The starting design is an antibody Fv modelled against a MoaD/ThiS family protein from Gammaproteobacteria.

Starting design: VH: EVQLVESGGGLVQPGGSLRLSCAASGFTSIMSEAHWVRQAPGKGLEWVAATLVPTGETTYADSVKGRFTISADTSKNTAYLQMNSLRAEDTAVYYCARIPFGKGTGFHYWGQGTLVTVSS VL: DIQMTQSPSSLSASVGDRVTITCRASQSIKGSVAWYQQKPGKAPKLLIYSDDNLQSGVPSRFSGSRSGTDFTLTISSLQPEDFATYYCQQEDWSSTFGQGTKVEIK

Target: MNDLSAASETREVGINLFGGFRQFRKESTLSVNMESTFTVADLRRKVAGVFADDQEALSLLKASAFATDTRVLDETETVPTDVALALLPPVCGG

Structure prediction before any mutation:
């Protein structure tokens, strides 16, 4: 087994776009590659790259939460593997 | 199997209020959107309002903004539309619709509709 | 708000005909369009979402496409059960529907 390959393992994760995020893309789901060691903060930076040309989307992303189908994730926790994710705009907009 | 059942429609005078309910069953995730869409007799579909169920974020059509309030109660799996200051042009069949987690966009689930009639 | 202008408002066609319905968005949109079928007294039924994705259980004779601000629903070979009213919908958070197209038997 190649230890370097195991230490740098990457996975494709699907992120379901809800609410105001749907106005920025045709696709209802983003697919991004992430390392198994990514925190939510790391994932947020990766997603920011997808929206790099769209300041409105970047502003919304900054205020938004990542979630699984059952719970909202903390910024510092490691992103759960093998589950689909959701990107949720903030409540405080209302 | 997901099912949506609307209730609360009826006859009301102009300036009156009604509260519509949409009870959902068969959902396994709290991550969904609830929408209201109305259809005046003999007319087309008009989107009314949406809420993101887990967060309570909302948006409204201009025609109802300030008069209607959408909400959801996750513990009861139910969405609501509070309609105030009703006008004759609000007369319609009101449908609830849901966008679930993981099934793409579009209104995959619809209720049967509930009739609201605003008339003197 | 983005307006969706649907054309034609009605059409007559025979079983087996190719039918095309168009929605034009009032401005360029980054989001997508869905298509619904509605029969009298019934709730709408989703046919196509995200411009061109066929909903589960919908026959493959239905398809969607996009060119600029024009969105198209095509029925490749019209069947008796396809006589209905069709609506497009822009799928943004603050959504809008087209005015509808009634498809009638010739």
């Amino acid at each position: 087994m190649n230890d370097l390959s195991a230490a740098s393992e990457t996975r494709e994760v699907g992120i379901n776009l809800f609410g105001g995020f749907r106005q920025f893309r045709k696709e209802s789901t983003l697919s991004v590659n992430m390392e198994s060691t990514f925190t939510v903060a790391d994932l947020r930076r990766k997603v920011a790259g997808v929206f790099a040309d769209d300041q409105e989307a970047l502003s919304l992303l900054k205020a938004s939460a990542f979630a699984t189908d059952t719970r909202v994730l903390d910024e510092t926790e490691t992103v759960p593997t093998d589950v689909a994710l959701a990107l949720l705009p903030p409540v405080c907009g209302g | 199997e997901v099912q949506l059942v609307e209730s609360g429609g009826g006859l009301v005078q102009p300036g009156g209020s009604l509260r519509l309910s949409c009870a959902a069953s068969g959902f396994t995730s709290i991550m969904s959107e609830a929408h209201w869409v109305r259809q005046a007799p003999g007319k087309g579909l008009e989107w009314v309002a949406a809420t993101l169920v887990p967060t309570g974020e909302t948006t409204y059509a201009d025609s109802v903004k300030g008069r209607f309030t959408i909400s959801a109660d996750t513990s009861k799996n139910t969405a609501y539309l509070q309609m105030n200051s009703l006008r004759a042009e609000d007369t319609a069949v009101y449908y609830c619709a849901r966008i679930p987690f993981g099934k793409g966009t579009g209104f995959h689930y619809w209720g049967q509709g509930t009739l609201v009639t605003v008339s003197s | 708000d983005i307006q969706m202008t649907q054309s034609p408002s009605s059409l007559s066609a025979s079983v087996g005909d190719r039918v095309t319905i168009t929605c034009r968005a009032s401005q360029s949109i980054k989001g997508s369009v869905a298509w619904y079928q509605q029969k009298p007294g019934k709730a709408p039924k989703l046919l196509i979402y995200s411009d061109d994705n066929l909903q589960s259980g919908v026959p493959s004779r239905f398809s969607g496409s996009r060119s600029g601000t024009d969105f198209t629903l095509t029925i490749s070979s019209l069947q008796p059960e396809d006589f209905a009213t069709y609506y497009c919908q822009q799928e943004d958070w603050s959504s809008t529907f087209g005015q509808g197209t009634k498809v009638e038997i010739k």

All structures and binding outcomes here are computed, and none is measured. Numbering is sequential along each chain. Binder residues are marked HC (heavy chain) or LC (light chain), and unmarked residues are the target's.

The HC loops cover a largely nonpolar surface around F18, A86, L88 and P89, with HC E33 forming a salt bridge to R22. The LC lies along the stretch from G19 to K26 and also reaches D54. Each variant is compared with the parent, the best design so far.

The first variant substitutes G to L at LC position 31, where glycine brushes R22, Q23, R25 and K26. The predicted effect on binding is detrimental. Leucine only grazes K26, while LC K30 loses F24 and LC D92 loses Q23, suggesting that a side chain here displaces the loop.

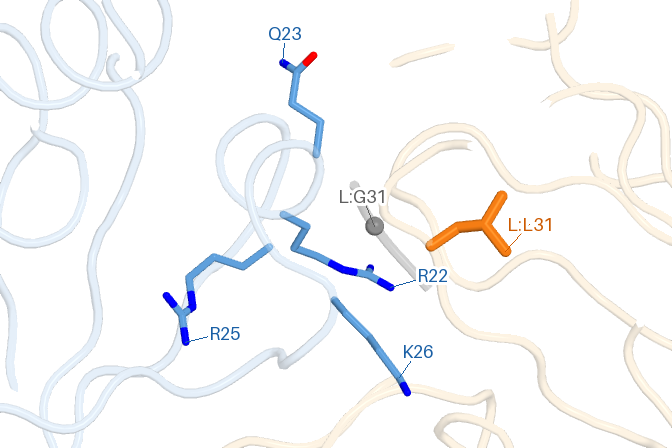
G to L at LC position 31 is shown near R22, Q23, R25 and K26, with the old residue gray, the new one orange and the target's residues blue. In every panel, a dashed line is a polar contact in that particular model; the text counts only contacts that most of the models share.

Next comes F to L at HC position 101, whose ring rests against N16, F18, D69, A84, L85 and A86. This variant is predicted to bind worse. Leucine gives up L85, HC S29 loses its hydrogen bond to D69, and HC M31 leaves L88. In this parent, the smaller side chain may shift the neighboring loop.

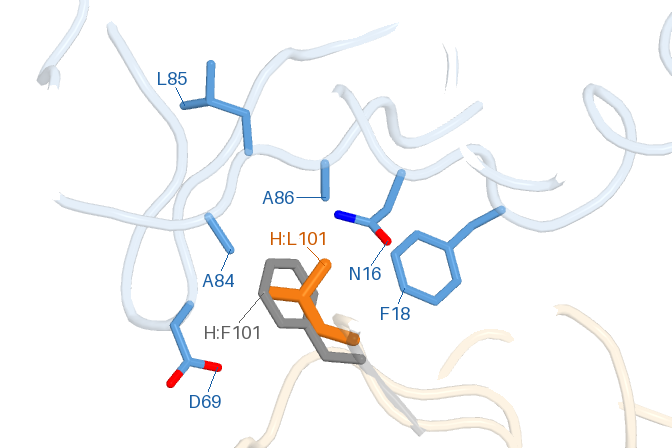
F to L at HC position 101 is shown with N16, F18, D69 and A84 to A86.

One variant combines L to I at HC position 52, P to V at HC position 100, S to D at LC position 50 and D to S at LC position 92. In the parent, HC L52 contacts F18, L88 and P89, HC P100 grazes F18, LC S50 grazes K26, and LC D92 rests on Q23. Predicted binding is enhanced, and all four substitutions are carried forward.

LC D50 now meets E27 and hydrogen bonds to the backbone and side chain of S28. HC I52 keeps F18 and P89 but, like HC M31, loses L88. HC V100 has no stable contact, and LC S92 only skims R22 and Q23. The new hydrogen bonds are a plausible source of the gain, though this variant cannot apportion credit.

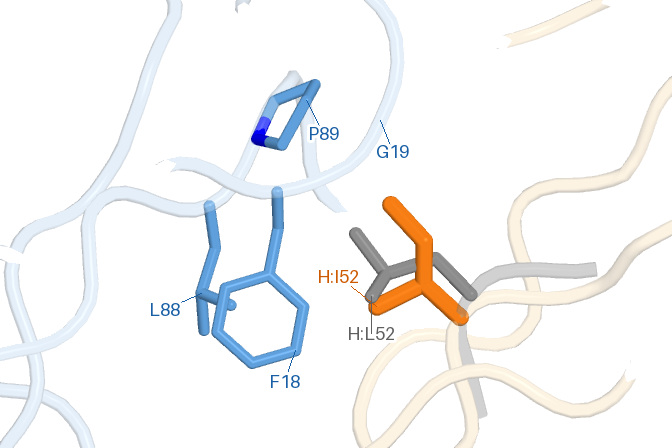
L to I at HC position 52 is shown with F18, G19, L88 and P89.

Another combination joins I to V at HC position 30, G to E at HC positions 56 and 102, and G to P at LC position 31. Beforehand, HC I30 lightly touches D69 and T70, HC G56 grazes C92, the HC G102 backbone hydrogen bonds to N16, and LC G31 brushes R22, Q23, R25 and K26. With these changes, the modelled binder holds the target far less firmly.

HC E102 loses N16, HC P54 leaves L88, and HC F101 leaves D69 and L85. HC V30 keeps its light contacts, HC E56 grazes V91, and LC P31 presses on Q23. Replacing three glycines may distort the loops, but no single substitution can be blamed.

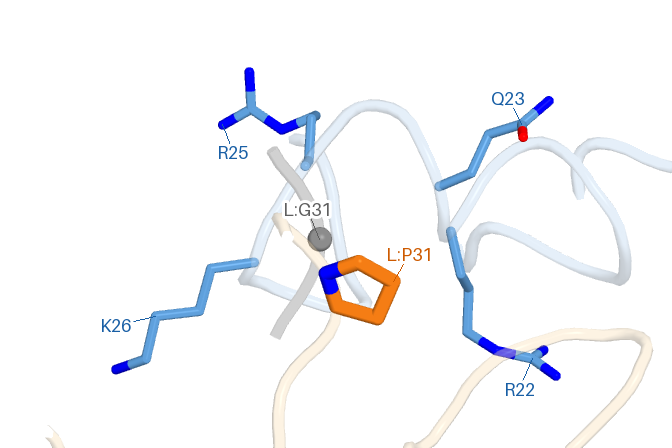
G to P at LC position 31 is shown with R22, Q23, R25 and K26.

The substitution D to E at LC position 52 lengthens a residue that forms a salt bridge with K26. Computed binding remains comparable, so the parent stays. Glutamate makes the same bridge, probably because the flexible lysine accommodates either length.

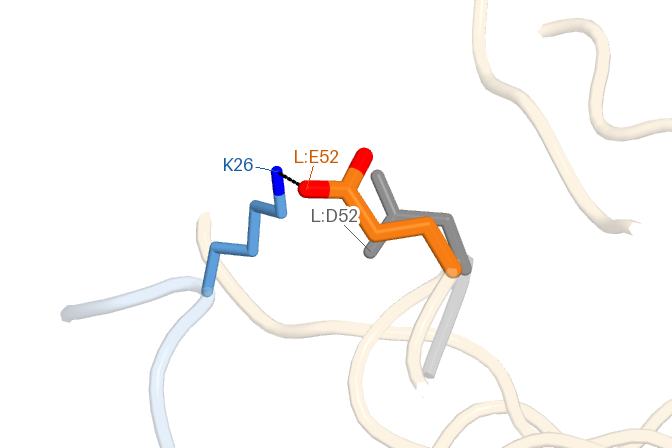
D to E at LC position 52 is shown with K26.

With G to W at HC position 56, a large ring replaces the glycine grazing C92. The predicted effect is unfavorable. Tryptophan finds no lasting partner. Although HC I30 gains T70 and HC E57 gains P89, HC P54 loses L88 and HC T55 loses V91, as if the loop moves to make room.

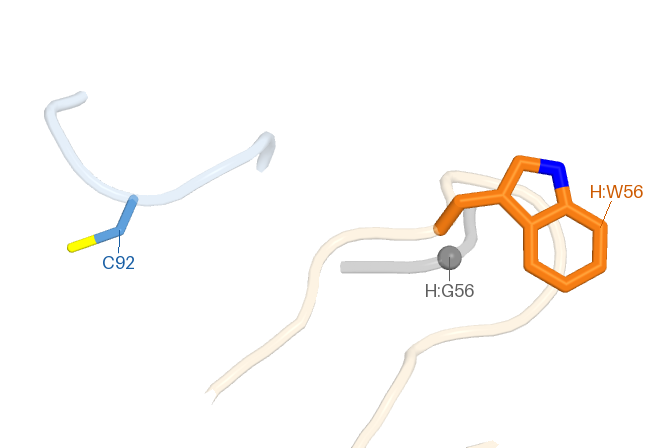
G to W at HC position 56 is shown with C92.

Now take K to R at HC position 103, where lysine just reaches N16. This variant is expected to bind about the same, and it is not kept. Arginine makes no consistent contact, which suggests that neither side chain contributes much.

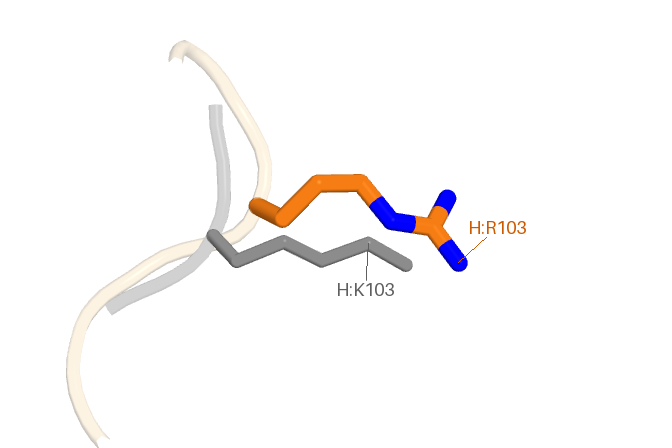
K to R at HC position 103 is shown, with no target residue close enough to draw.

The substitution F to L at HC position 101 returns in the current parent, where the ring still contacts N16, F18, D69, A84, L85 and A86. Predicted binding is enhanced, and this variant becomes the parent. Leucine releases F18 but keeps the rest, including L85, with no losses elsewhere. The four substitutions adopted in between may let it sit differently, so a rejected substitution can be worth revisiting.

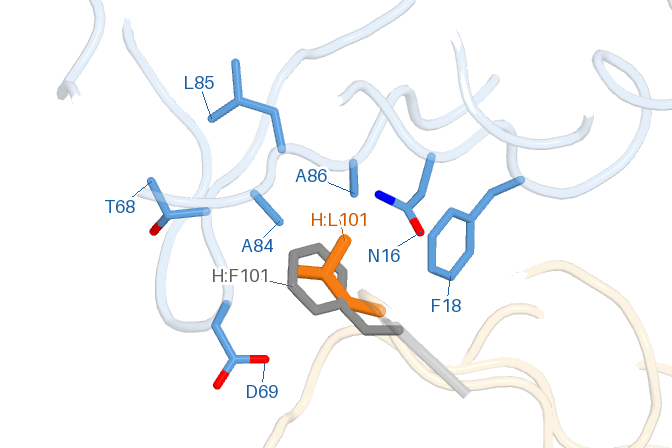
F to L at HC position 101 is shown with N16, F18, T68, D69 and A84 to A86.

Also repeated is G to L at LC position 31, where glycine still skims R22, Q23, R25 and K26. The modelled binder holds the target far less firmly. Leucine has no stable contact, LC K30 loses its backbone hydrogen bond with K26, and HC P54 leaves L88. New contacts from HC E57 to P89 and HC L101 to F18 apparently cannot offset a disturbed LC loop.

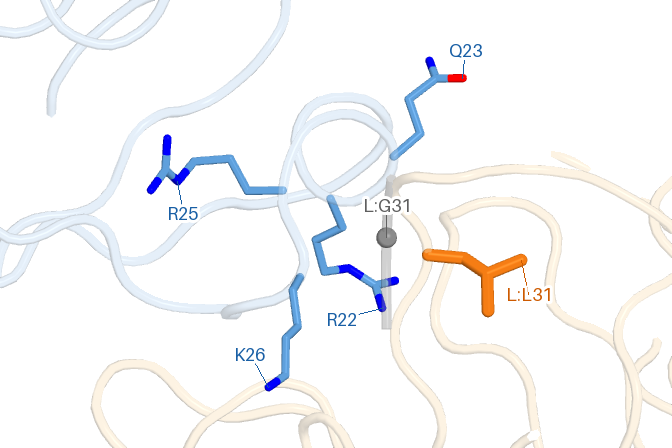
G to L at LC position 31 is shown with R22, Q23, R25 and K26.

In the framework, Y to N at LC position 49 replaces a tyrosine with no persistent target contact. Predicted binding remains comparable, and the parent is unchanged. Asparagine only grazes S28, probably too lightly to matter.

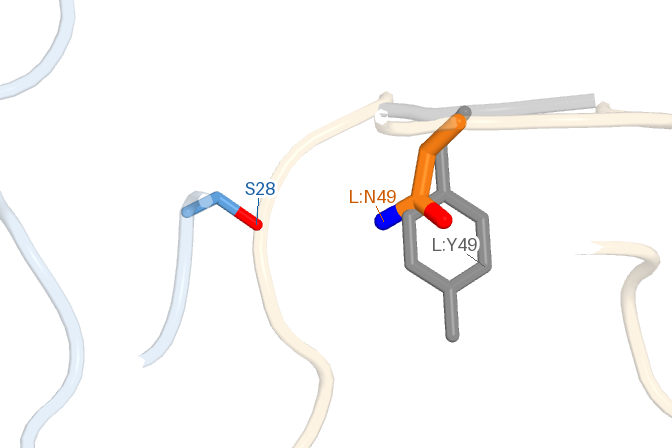
Y to N at LC position 49 is shown with S28.

The next variant has L to R at HC position 101, where leucine lies against N16, D69, A84, L85 and A86. The computed effect is strongly detrimental. Arginine keeps N16 and forms a salt bridge with D69, but abandons A84 to A86. HC M31 also loses R71, and HC P54 and HC T55 lose L88. A charge pair seems a poor trade for this nonpolar packing.

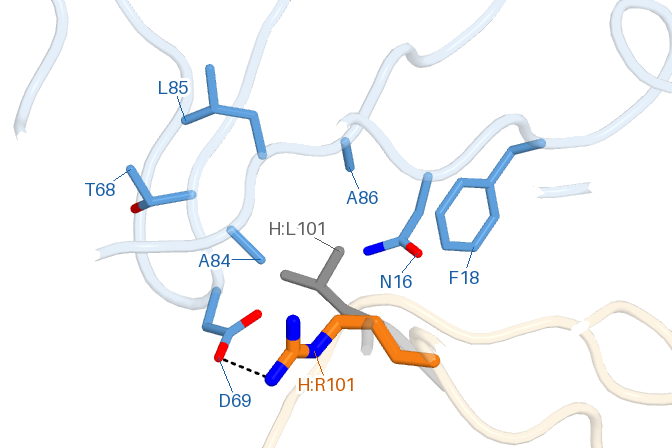
L to R at HC position 101 is shown with N16, F18, T68, D69 and A84 to A86.

Consider T to D at HC position 55, where threonine sits against L88 and V91. This variant is predicted to bind far worse. Aspartate holds neither residue, HC P54 leaves L88, and HC M31 leaves A67 and R71, although HC L101 gains F18. The likely cause is the cost of burying a charge against nonpolar side chains.

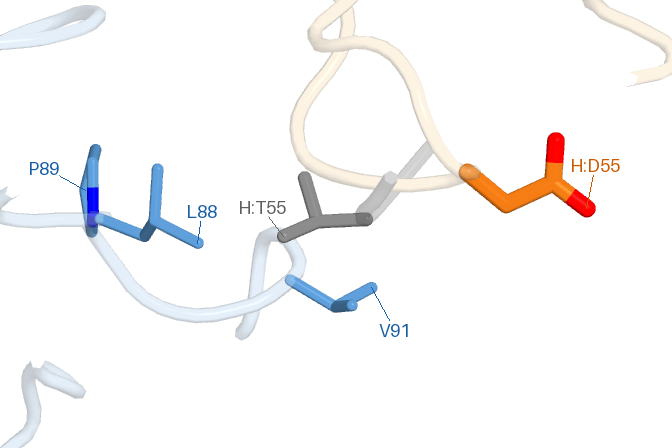
T to D at HC position 55 is shown with L88, P89 and V91.

Here E to P at HC position 33 is examined. The glutamate rests on F18, hydrogen bonds to the G19 backbone and pairs with R22. Predicted binding is greatly diminished. The variant cannot be placed reliably on the target, so its contacts are unknown. Proline can supply neither polar interaction and may also bend the backbone.

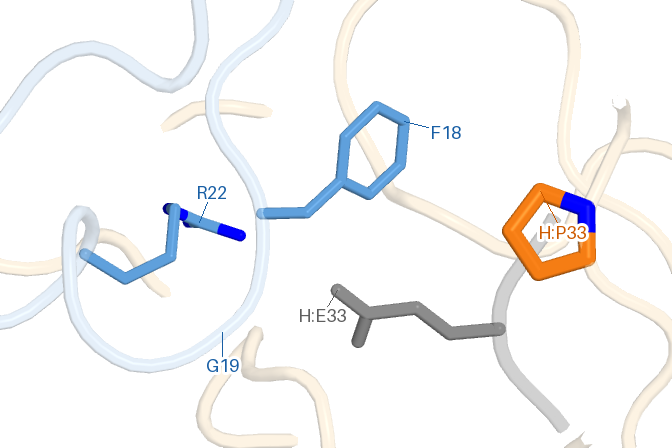
E to P at HC position 33 is shown with F18, G19 and R22.

The substitution T to A at HC position 105 trims a residue that touches R22 and S28 and hydrogen bonds to S28 through its backbone. The modelled binder holds the target more firmly, making this the new parent. Alanine keeps only the backbone bond. The contacts do not explain the gain, though relief of crowding is possible.

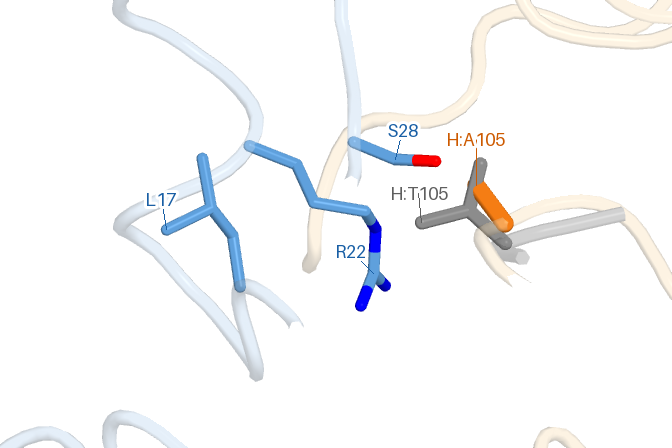
T to A at HC position 105 is shown with L17, R22 and S28.

With G to T at LC position 31, the replaced glycine is one that now shares a backbone hydrogen bond with Q23. Predicted binding deteriorates sharply. Threonine loses that bond and merely brushes R22, Q23 and R25, while LC D50 loses its bond to K26 and its packing against E27 and S28. Like leucine, threonine seems to prevent the close approach that glycine allows.

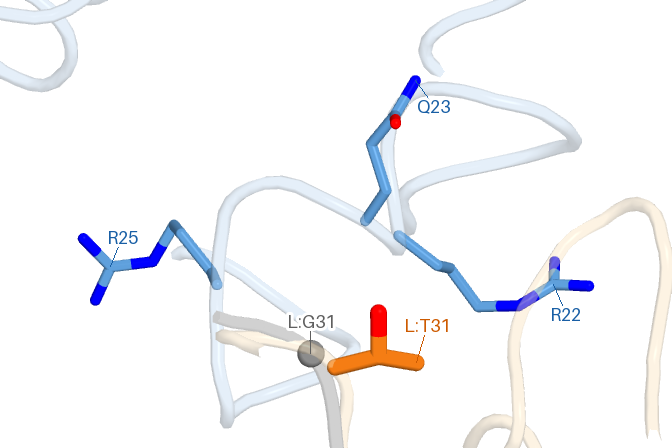
G to T at LC position 31 is shown with R22, Q23 and R25.

The substitution D to S at LC position 50 restores the starting residue, removing an aspartate that contacts E27 and hydrogen bonds with K26 and S28. The predicted effect is detrimental, so aspartate stays. Serine only grazes K26, and HC T55 loses V91. This isolates one member of the adopted combination and supports a contribution from its hydrogen bonds.

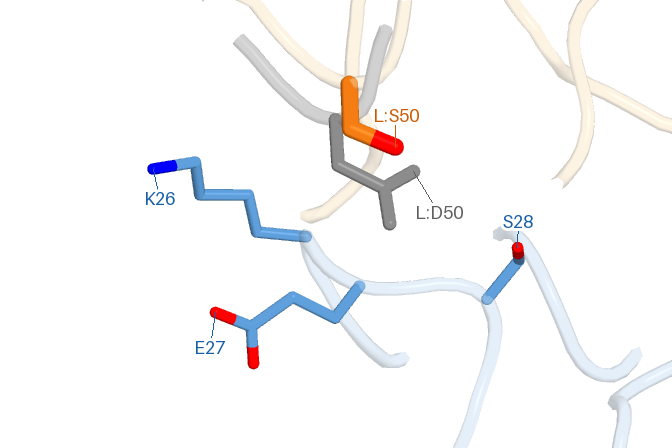
D to S at LC position 50 is shown with K26, E27 and S28.

The best design carries HC I52, HC V100, HC L101, HC A105, LC D50 and LC S92. It is predicted to bind far better than the start, and its interface is modelled with confidence.

Final design: VH: EVQLVESGGGLVQPGGSLRLSCAASGFTSIMSEAHWVRQAPGKGLEWVAATIVPTGETTYADSVKGRFTISADTSKNTAYLQMNSLRAEDTAVYYCARIVLGKGAGFHYWGQGTLVTVSS VL: DIQMTQSPSSLSASVGDRVTITCRASQSIKGSVAWYQQKPGKAPKLLIYDDDNLQSGVPSRFSGSRSGTDFTLTISSLQPEDFATYYCQQESWSSTFGQGTKVEIK

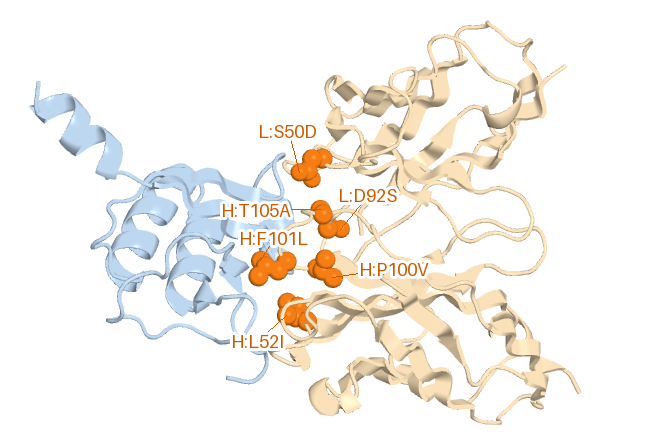
The final complex is shown with the target pale blue, the binder pale orange and the side chains that differ from the start as orange spheres.

For this target, the predictions favor uncharged packing on the nonpolar surface: HC I52 on F18 and P89, HC P54 and HC T55 around L88, and HC L101 on A84 to A86, although the choice of leucine over phenylalanine depends on the surrounding sequence. On the polar stretch, they favor acidic side chains, with HC E33 facing R22, LC D50 facing S28, and either aspartate or glutamate at LC position 52 facing K26. LC K30 adds a salt bridge to D54.

Small residues are favored at several points of close approach, namely glycine at LC position 31 and HC position 56, and alanine at HC position 105. The predictions argue against adding a side chain at LC position 31, and against tryptophan at HC position 56, aspartate at HC position 55, arginine at HC position 101 and proline at HC position 33.